Q: What are the two sequences?

A: The target, a YqcC family protein from Pseudomonadota: MRHREEIILQITDAIEGELRRLELWELHTPAPEALLSEQPFCFDTLTFTQWLQWIFLVRVRKTITNGLPLPTRSDIHPLAEHVFADLDFDSAALLKSIKRFDRAISQSPDDTGSP

The starting design, a 70-residue minibinder: GKVDIWELWEWFLKFLKEVIRIIKEQGEESKGGENGFQKIRRPIKNNPKLRKKYEKAQEKWREFLKEQRQ

Co-folded model of the target and the binder:
Amino acid sequence: MRHREEIILQITDAIEGELRRLELWELHTPAPEALLSEQPFCFDTLTFTQWLQWIFLVRVRKTITNGLPLPTRSDIHPLAEHVFADLDFDSAALLKSIKRFDRAISQSPDDTGSP
Amino acid sequence: GKVDIWELWEWFLKFLKEVIRIIKEQGEESKGGENGFQKIRRPIKNNPKLRKKYEKAQEKWREFLKEQRQ
């Protein structure tokens, strides 16, 4: 496993840890029909934190463990910030972990990419 | 061709960021809504340009689901 993928898995663990600490981590999977939504990424059937747990983290981890390519860009932080603005909980650490994920995905290990 | 799920993901996040920008520029946001996804979904439904872009994402997502069943 590449060092970058190890870092990304550590970040997914941090996101899970924040979801658990905030009591947002669910013990039971959503109903099968919610996960089979015909809307992109179950956008209509899941809350944002359910989407993080059941779609996003699952897919990222599966991609890495299967040796498949990760996305080249990620910009989840603006969505999370917008969603969490109306919620009454301490989201700062969760938002920081999400931003860290976006940065890690968007940086290539071999990219001198400040053009 | 197979649907590249991560390419669709990148596109969809970029699209949602655009929706959020439009919401903020229009300045009006109901304070009654506590579901952040509902706040984003409503402008998509009510804006023909956003709805058309969203429908393109739906087509790709449905194709992805179809490929998963094979």

Q: Where does the binder sit?

A: Its three helices meet an exposed target loop carrying Pro40, Phe41 and Phe43, and neighboring helices carrying Trp51, Arg59, Leu79 and His82. All structures and outcomes here are model predictions, untested by experiment.

Q: What happens when binder Trp6 goes to Tyr and Lys17 to Asn?

A: Predicted affinity decreases. In helix 1, the smaller Tyr6 keeps the hydrogen bond to target Thr63 but loses Val60. Asn17 trades a salt bridge with target Asp75 for a hydrogen bond to its backbone. Either change could be costly.

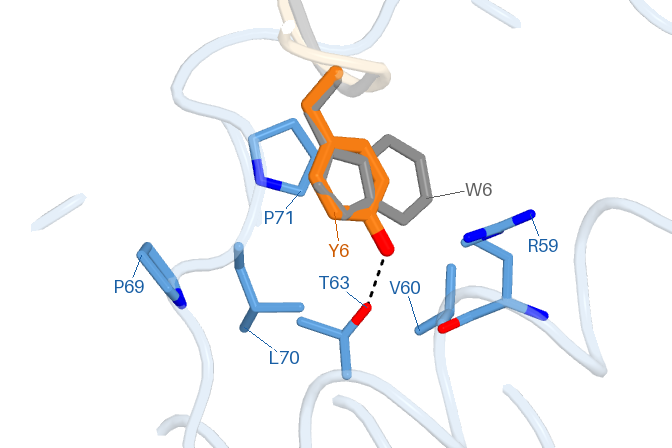
Trp6 to Tyr near target Arg59, Val60, Thr63 and Pro71, with the old side chain gray, the new one orange and target residues blue. Here and below, any dashes link polar atoms that lie close in one sampled model; the description keeps to bonds found in a majority of the models.

Q: And Phe12 to Ser with Arg62 to Trp?

A: This is a large predicted loss, with no reliable placement of the binder. Phe12 in helix 1 normally covers target Pro40, Phe41 and Phe43, a greasy patch that small, polar serine probably cannot fill. Trp62 in helix 3 also cannot replace arginine's salt bridge to target Glu38.

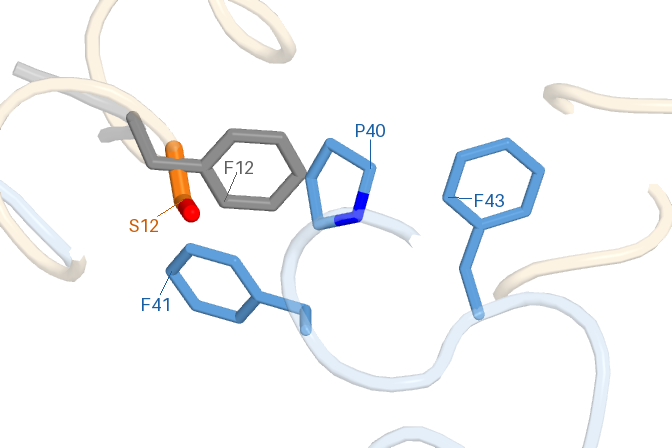
Phe12 to Ser beside target Pro40, Phe41 and Phe43.

Q: What about Trp9 to Met, Phe37 to Gln and Ile40 to Met?

A: Computed binding goes up, making this the best design so far. In helix 2, Gln37 swaps much of phenylalanine's hydrophobic contact for hydrogen bonds to the backbone of target Phe43, Leu46 and Phe48, plausibly satisfying exposed polar groups. Met40 adds target Leu79 to its contacts with Phe43 and His82. Met9 in helix 1 keeps target Phe41, Trp51 and Phe56 but loses Ile76. The credit cannot be divided.

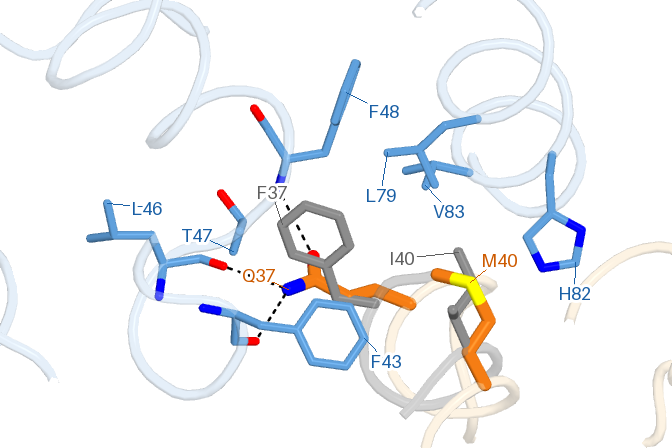
Phe37 to Gln and Ile40 to Met among target Phe43, Leu46, Phe48, Leu79 and His82.

Q: Building on that, Ile23 to Glu and Gln58 to Leu?

A: Predicted affinity is much lower, and the binding geometry becomes uncertain. Ile23 only grazes target His82, whereas Gln58 in helix 3 lies against target Pro40 and makes a hydrogen bond to Gln39 that leucine's side chain cannot supply.

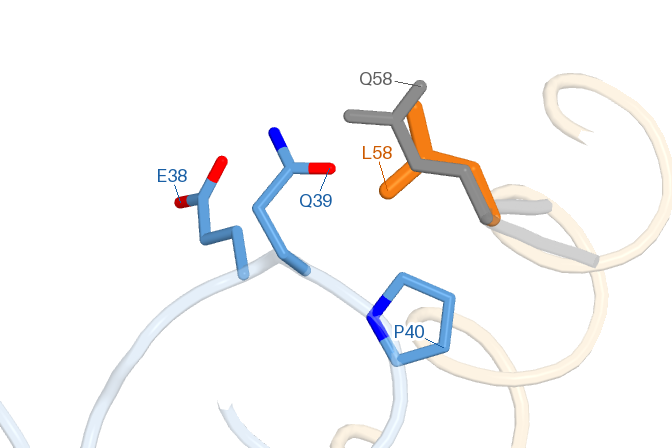
Gln58 to Leu by target Glu38, Gln39 and Pro40.

Q: How do Gly32 to Lys and Ala57 to Val fare?

A: They bring a predicted gain, and both are kept. Loop position 32 has no lasting target contact either way. Val57 in helix 3 meets target Pro40 as alanine does, perhaps more snugly, but the contacts leave the gain unexplained.

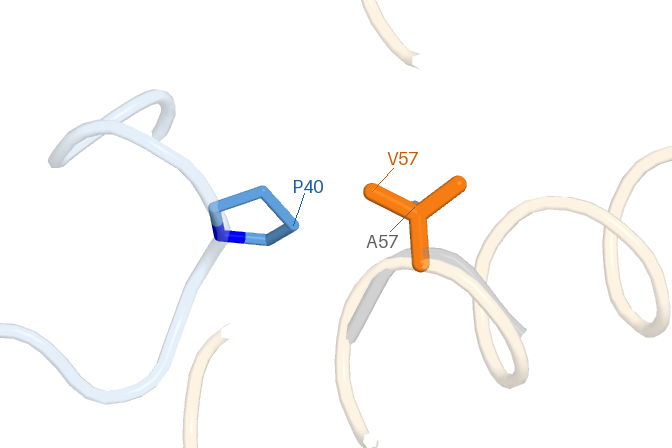
Ala57 to Val against target Pro40.

Q: What of Ile20 to Ala, Met40 to Ala and Tyr54 to Arg?

A: Computed binding goes down sharply, with no dependable complex. The alanines remove bulk that covers target Leu79 and His82. Arg54 puts a charge where tyrosine rests on target Pro40 and hydrogen-bonds to Gln39, so two parts of the interface probably suffer.

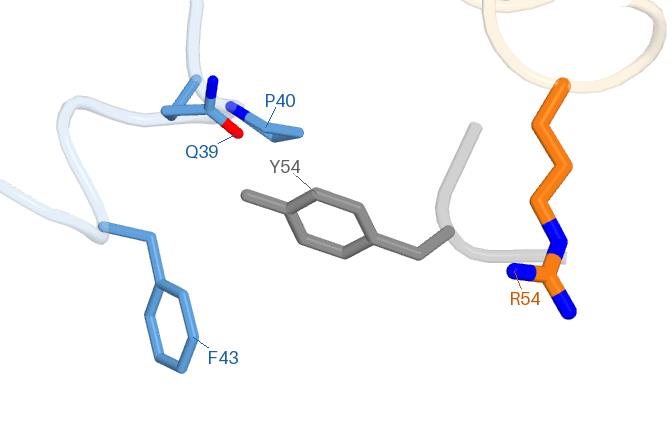
Tyr54 to Arg near target Gln39, Pro40 and Phe43, with the mutant laid onto the earlier design's pose.

Q: And Leu8 to Phe, Glu10 to Pro and Arg41 to Lys?

A: The mutant takes a large predicted loss and cannot be placed with confidence. Proline may disrupt helix 1, although Glu10 itself hardly meets the target. Phe8 adds bulk where leucine touches target Phe41, and Lys41 may miss arginine's hydrogen bond to the target Phe43 backbone.

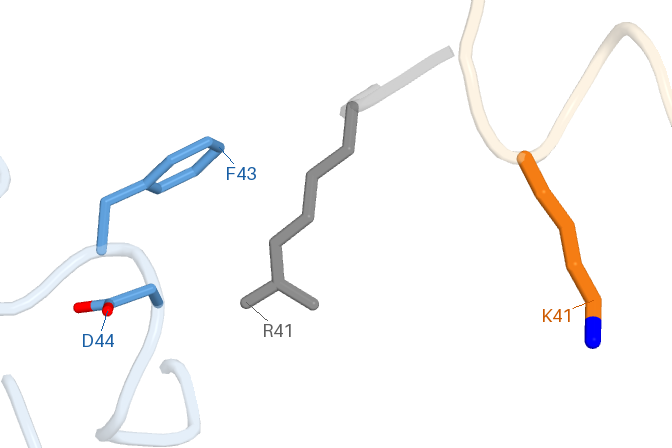
Arg41 to Lys near target Phe43 and Asp44, with the mutant overlaid on the earlier design's pose.

Q: What do Glu10 to Asp and Phe64 to Trp do?

A: Predicted affinity increases, and this becomes the best design so far. Glu10 only brushes target Arg73, while the shorter Asp10 forms a salt bridge with it. Trp64 in helix 3 keeps phenylalanine's contact with target Arg59, offering a broader ring. Both may help.

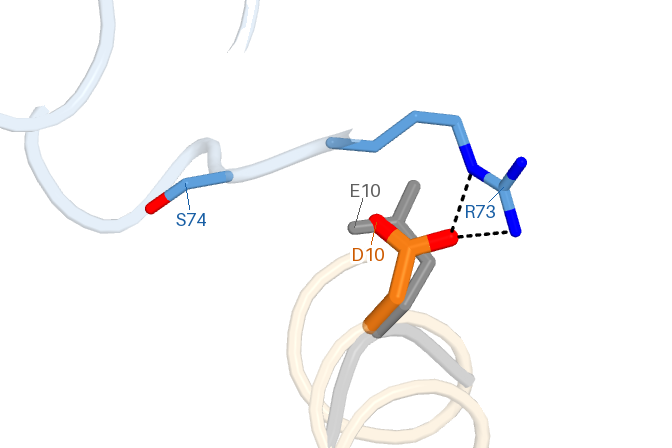
Glu10 to Asp beside target Arg73 and Ser74.

Q: From there, Phe12 to Met and Leu16 to Lys?

A: Predicted affinity decreases steeply, and no convincing arrangement emerges. Leu16 in helix 1 sits against target Phe43 and Leu79, likely a poor place to bury a charge. Met12 also removes the ring next to the target loop.

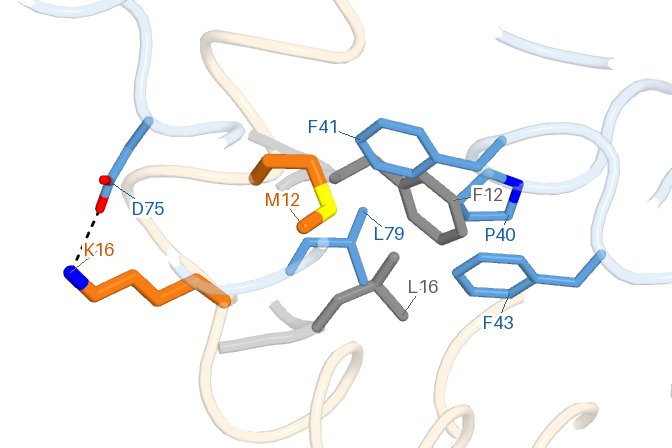
Phe12 to Met and Leu16 to Lys near target Pro40, Phe41, Phe43 and Leu79.

Q: How about Leu8 to Val and Leu65 to Arg?

A: Computed binding goes down. Val8 still touches target Phe41, with a smaller side chain. Arg65 in helix 3 leaves target Glu38 for contact with Leu36 and hydrogen bonds to the Leu36 and Ser37 backbone. Such exposed bonds compete with water and may not repay what the leucines provide.

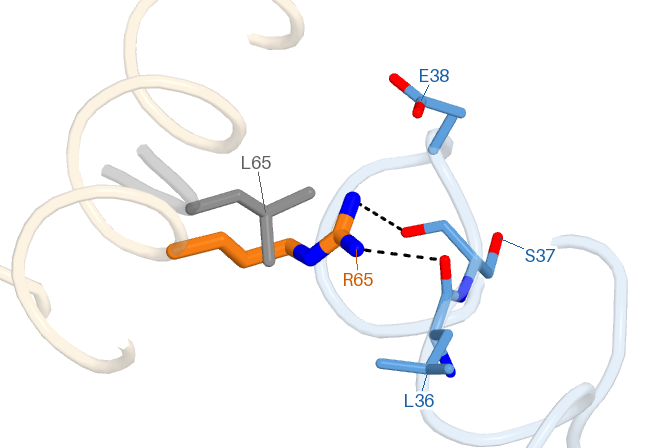
Leu65 to Arg along target Leu36, Ser37 and Glu38.

Q: And Ile5 to Leu with Asp10 to Ser?

A: The result is a predicted loss. Leu5 in helix 1 retains target Phe41 and Arg59, but neutral Ser10 gives up the Arg73 salt bridge, a plausible cause. Binder Met9 and Trp64 also lose contact with target Phe56 and Arg59, respectively.

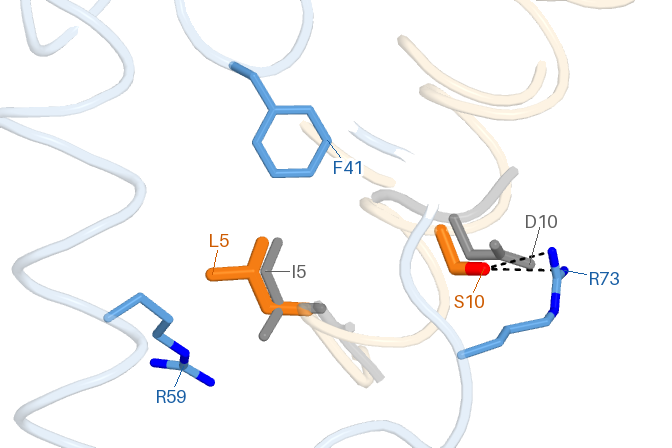
Ile5 to Leu and Asp10 to Ser with target Phe41, Arg59 and Arg73.

Q: What follows from Phe12 to Lys and Ile44 to Thr?

A: Predicted affinity is far lower, and the binder sits differently, with neither new residue holding onto the target. Ile44 has only a marginal contact with target Phe43, so replacing Phe12 with a charge is the stronger suspect.

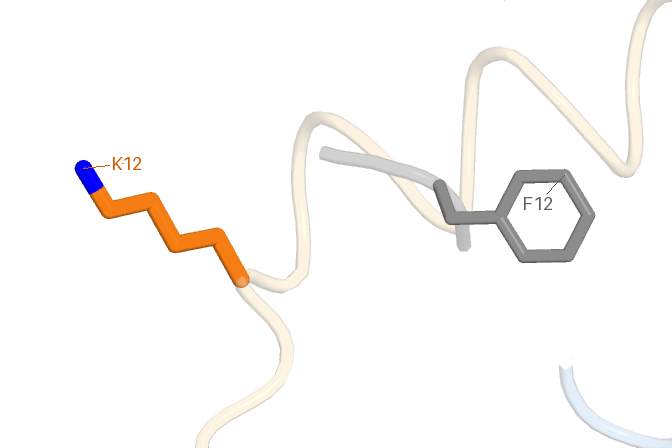
Phe12 to Lys, with the old binder laid onto the new pose and no target residue close enough to draw.

Q: What about Phe12 to Tyr, Ile23 to Glu and Arg41 to Asp?

A: Predicted affinity is lower. Tyr12 keeps all three target loop contacts, and Glu23 skims target His82 as isoleucine does. Asp41 loses the hydrogen bond to the target Phe43 backbone, which may matter more. Since Glu23 is compatible with a bound complex here, suspicion for the earlier drop shifts toward Gln58 to Leu.

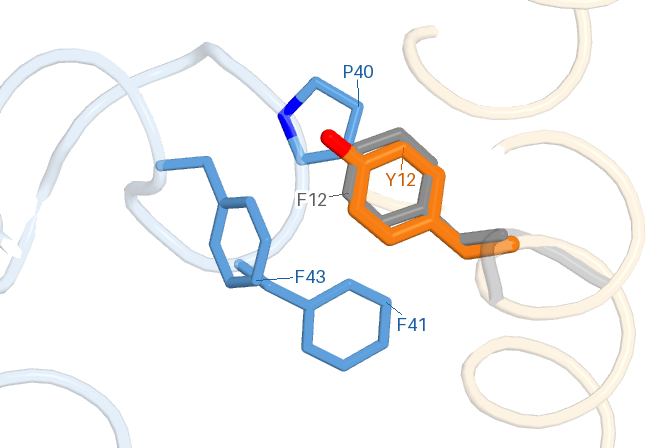
Phe12 to Tyr against target Pro40, Phe41 and Phe43.

Q: And Leu8 to Val and Leu65 to Arg, joined by Gln68 to Glu?

A: This too is a predicted loss against the best design so far. Val8 and Arg65 make the same contacts as in the double mutant. Glu68, previously out of steady contact, gains a salt bridge to target Arg59, but binder Asp10 loses its bridge to Arg73.

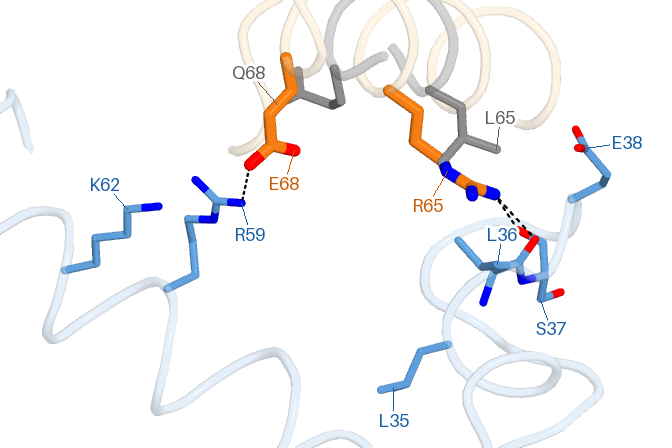
Leu65 to Arg and Gln68 to Glu near target Leu36, Ser37, Glu38 and Arg59.

Q: What happens with Trp6 to Leu and Gln37 to Phe?

A: Computed binding goes down a long way. Phe37 regains target Phe48, Trp51 and Leu79 but forfeits the backbone hydrogen bonds, and nearby binder Gly36 and Arg41 lose theirs. Leu6 exchanges target Arg59 for Thr63. This fits a preference for glutamine at 37, though losing tryptophan could also account for it.

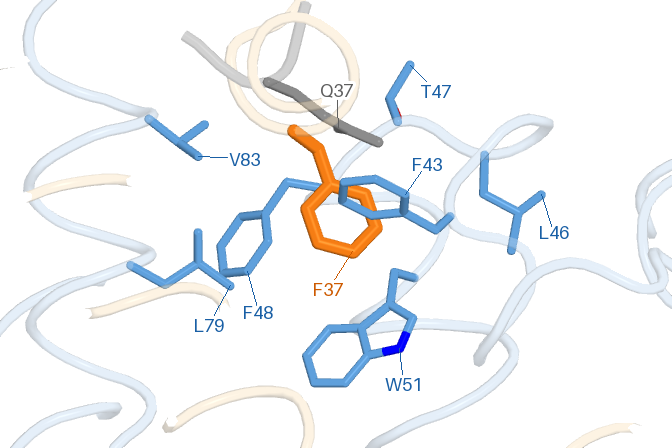
Gln37 to Phe among target Phe43, Leu46, Phe48, Trp51 and Leu79.

Q: And Phe12 to Met with Leu13 to Val?

A: Predicted affinity decreases greatly. Met12 reaches the same target loop residues, though perhaps less closely than a flat ring. Val13 shifts from target Ile76 to Leu79, and binder Lys17 loses target Pro78, suggesting that helix 1 is less well seated.

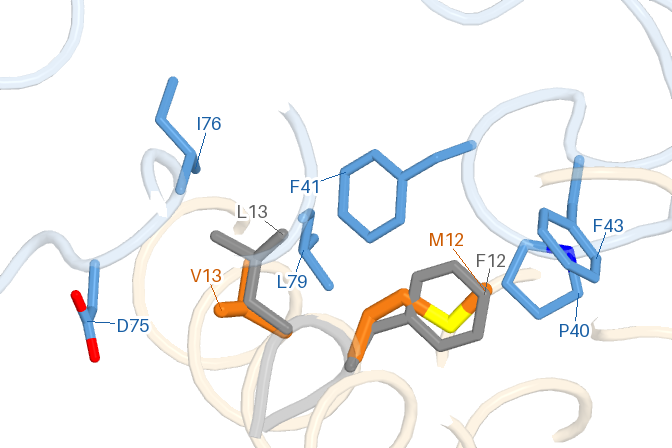
Phe12 to Met and Leu13 to Val near target Pro40, Phe41, Phe43, Ile76 and Leu79.

Q: Which design comes out best overall?

A: The one combining Met9, Asp10, Lys32, Gln37, Met40, Val57 and Trp64. It has a confidently modelled interface and much higher predicted affinity than the start.

Its sequence: GKVDIWELMDWFLKFLKEVIRIIKEQGEESKKGENGQQKMRRPIKNNPKLRKKYEKVQEKWREWLKEQRQ

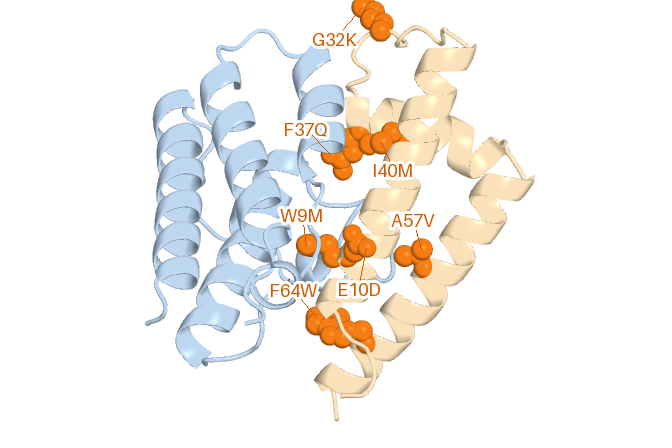
The final complex, target pale blue and binder pale orange, with side chains that differ from the start as orange spheres.

Q: What does this target want from a binder?

A: The predictions favor hydrophobic cover for target Pro40, Phe41 and Phe43, from binder Leu8, Met9, Phe12, Leu16, Val57 and Trp61. Binder Leu13, Ile20 and Met40 extend that cover over target Ile76, Leu79 and His82, while Trp6 and Trp64 lie against target Arg59.

They also favor hydrogen-bonding side chains along the target loop: binder Gln37 and Arg41 for its backbone, and Tyr54 and Gln58 for target Gln39. At the rim, binder Asp10, Lys17, Lys39 and Arg62 pair with the opposite charges of target Arg73, Asp75, Asp86 and Glu38.

They disfavor charged or smaller residues in the hydrophobic center, proline within helix 1, and replacing Phe12. Because mutations always come in groups here, each single-position preference remains an inference.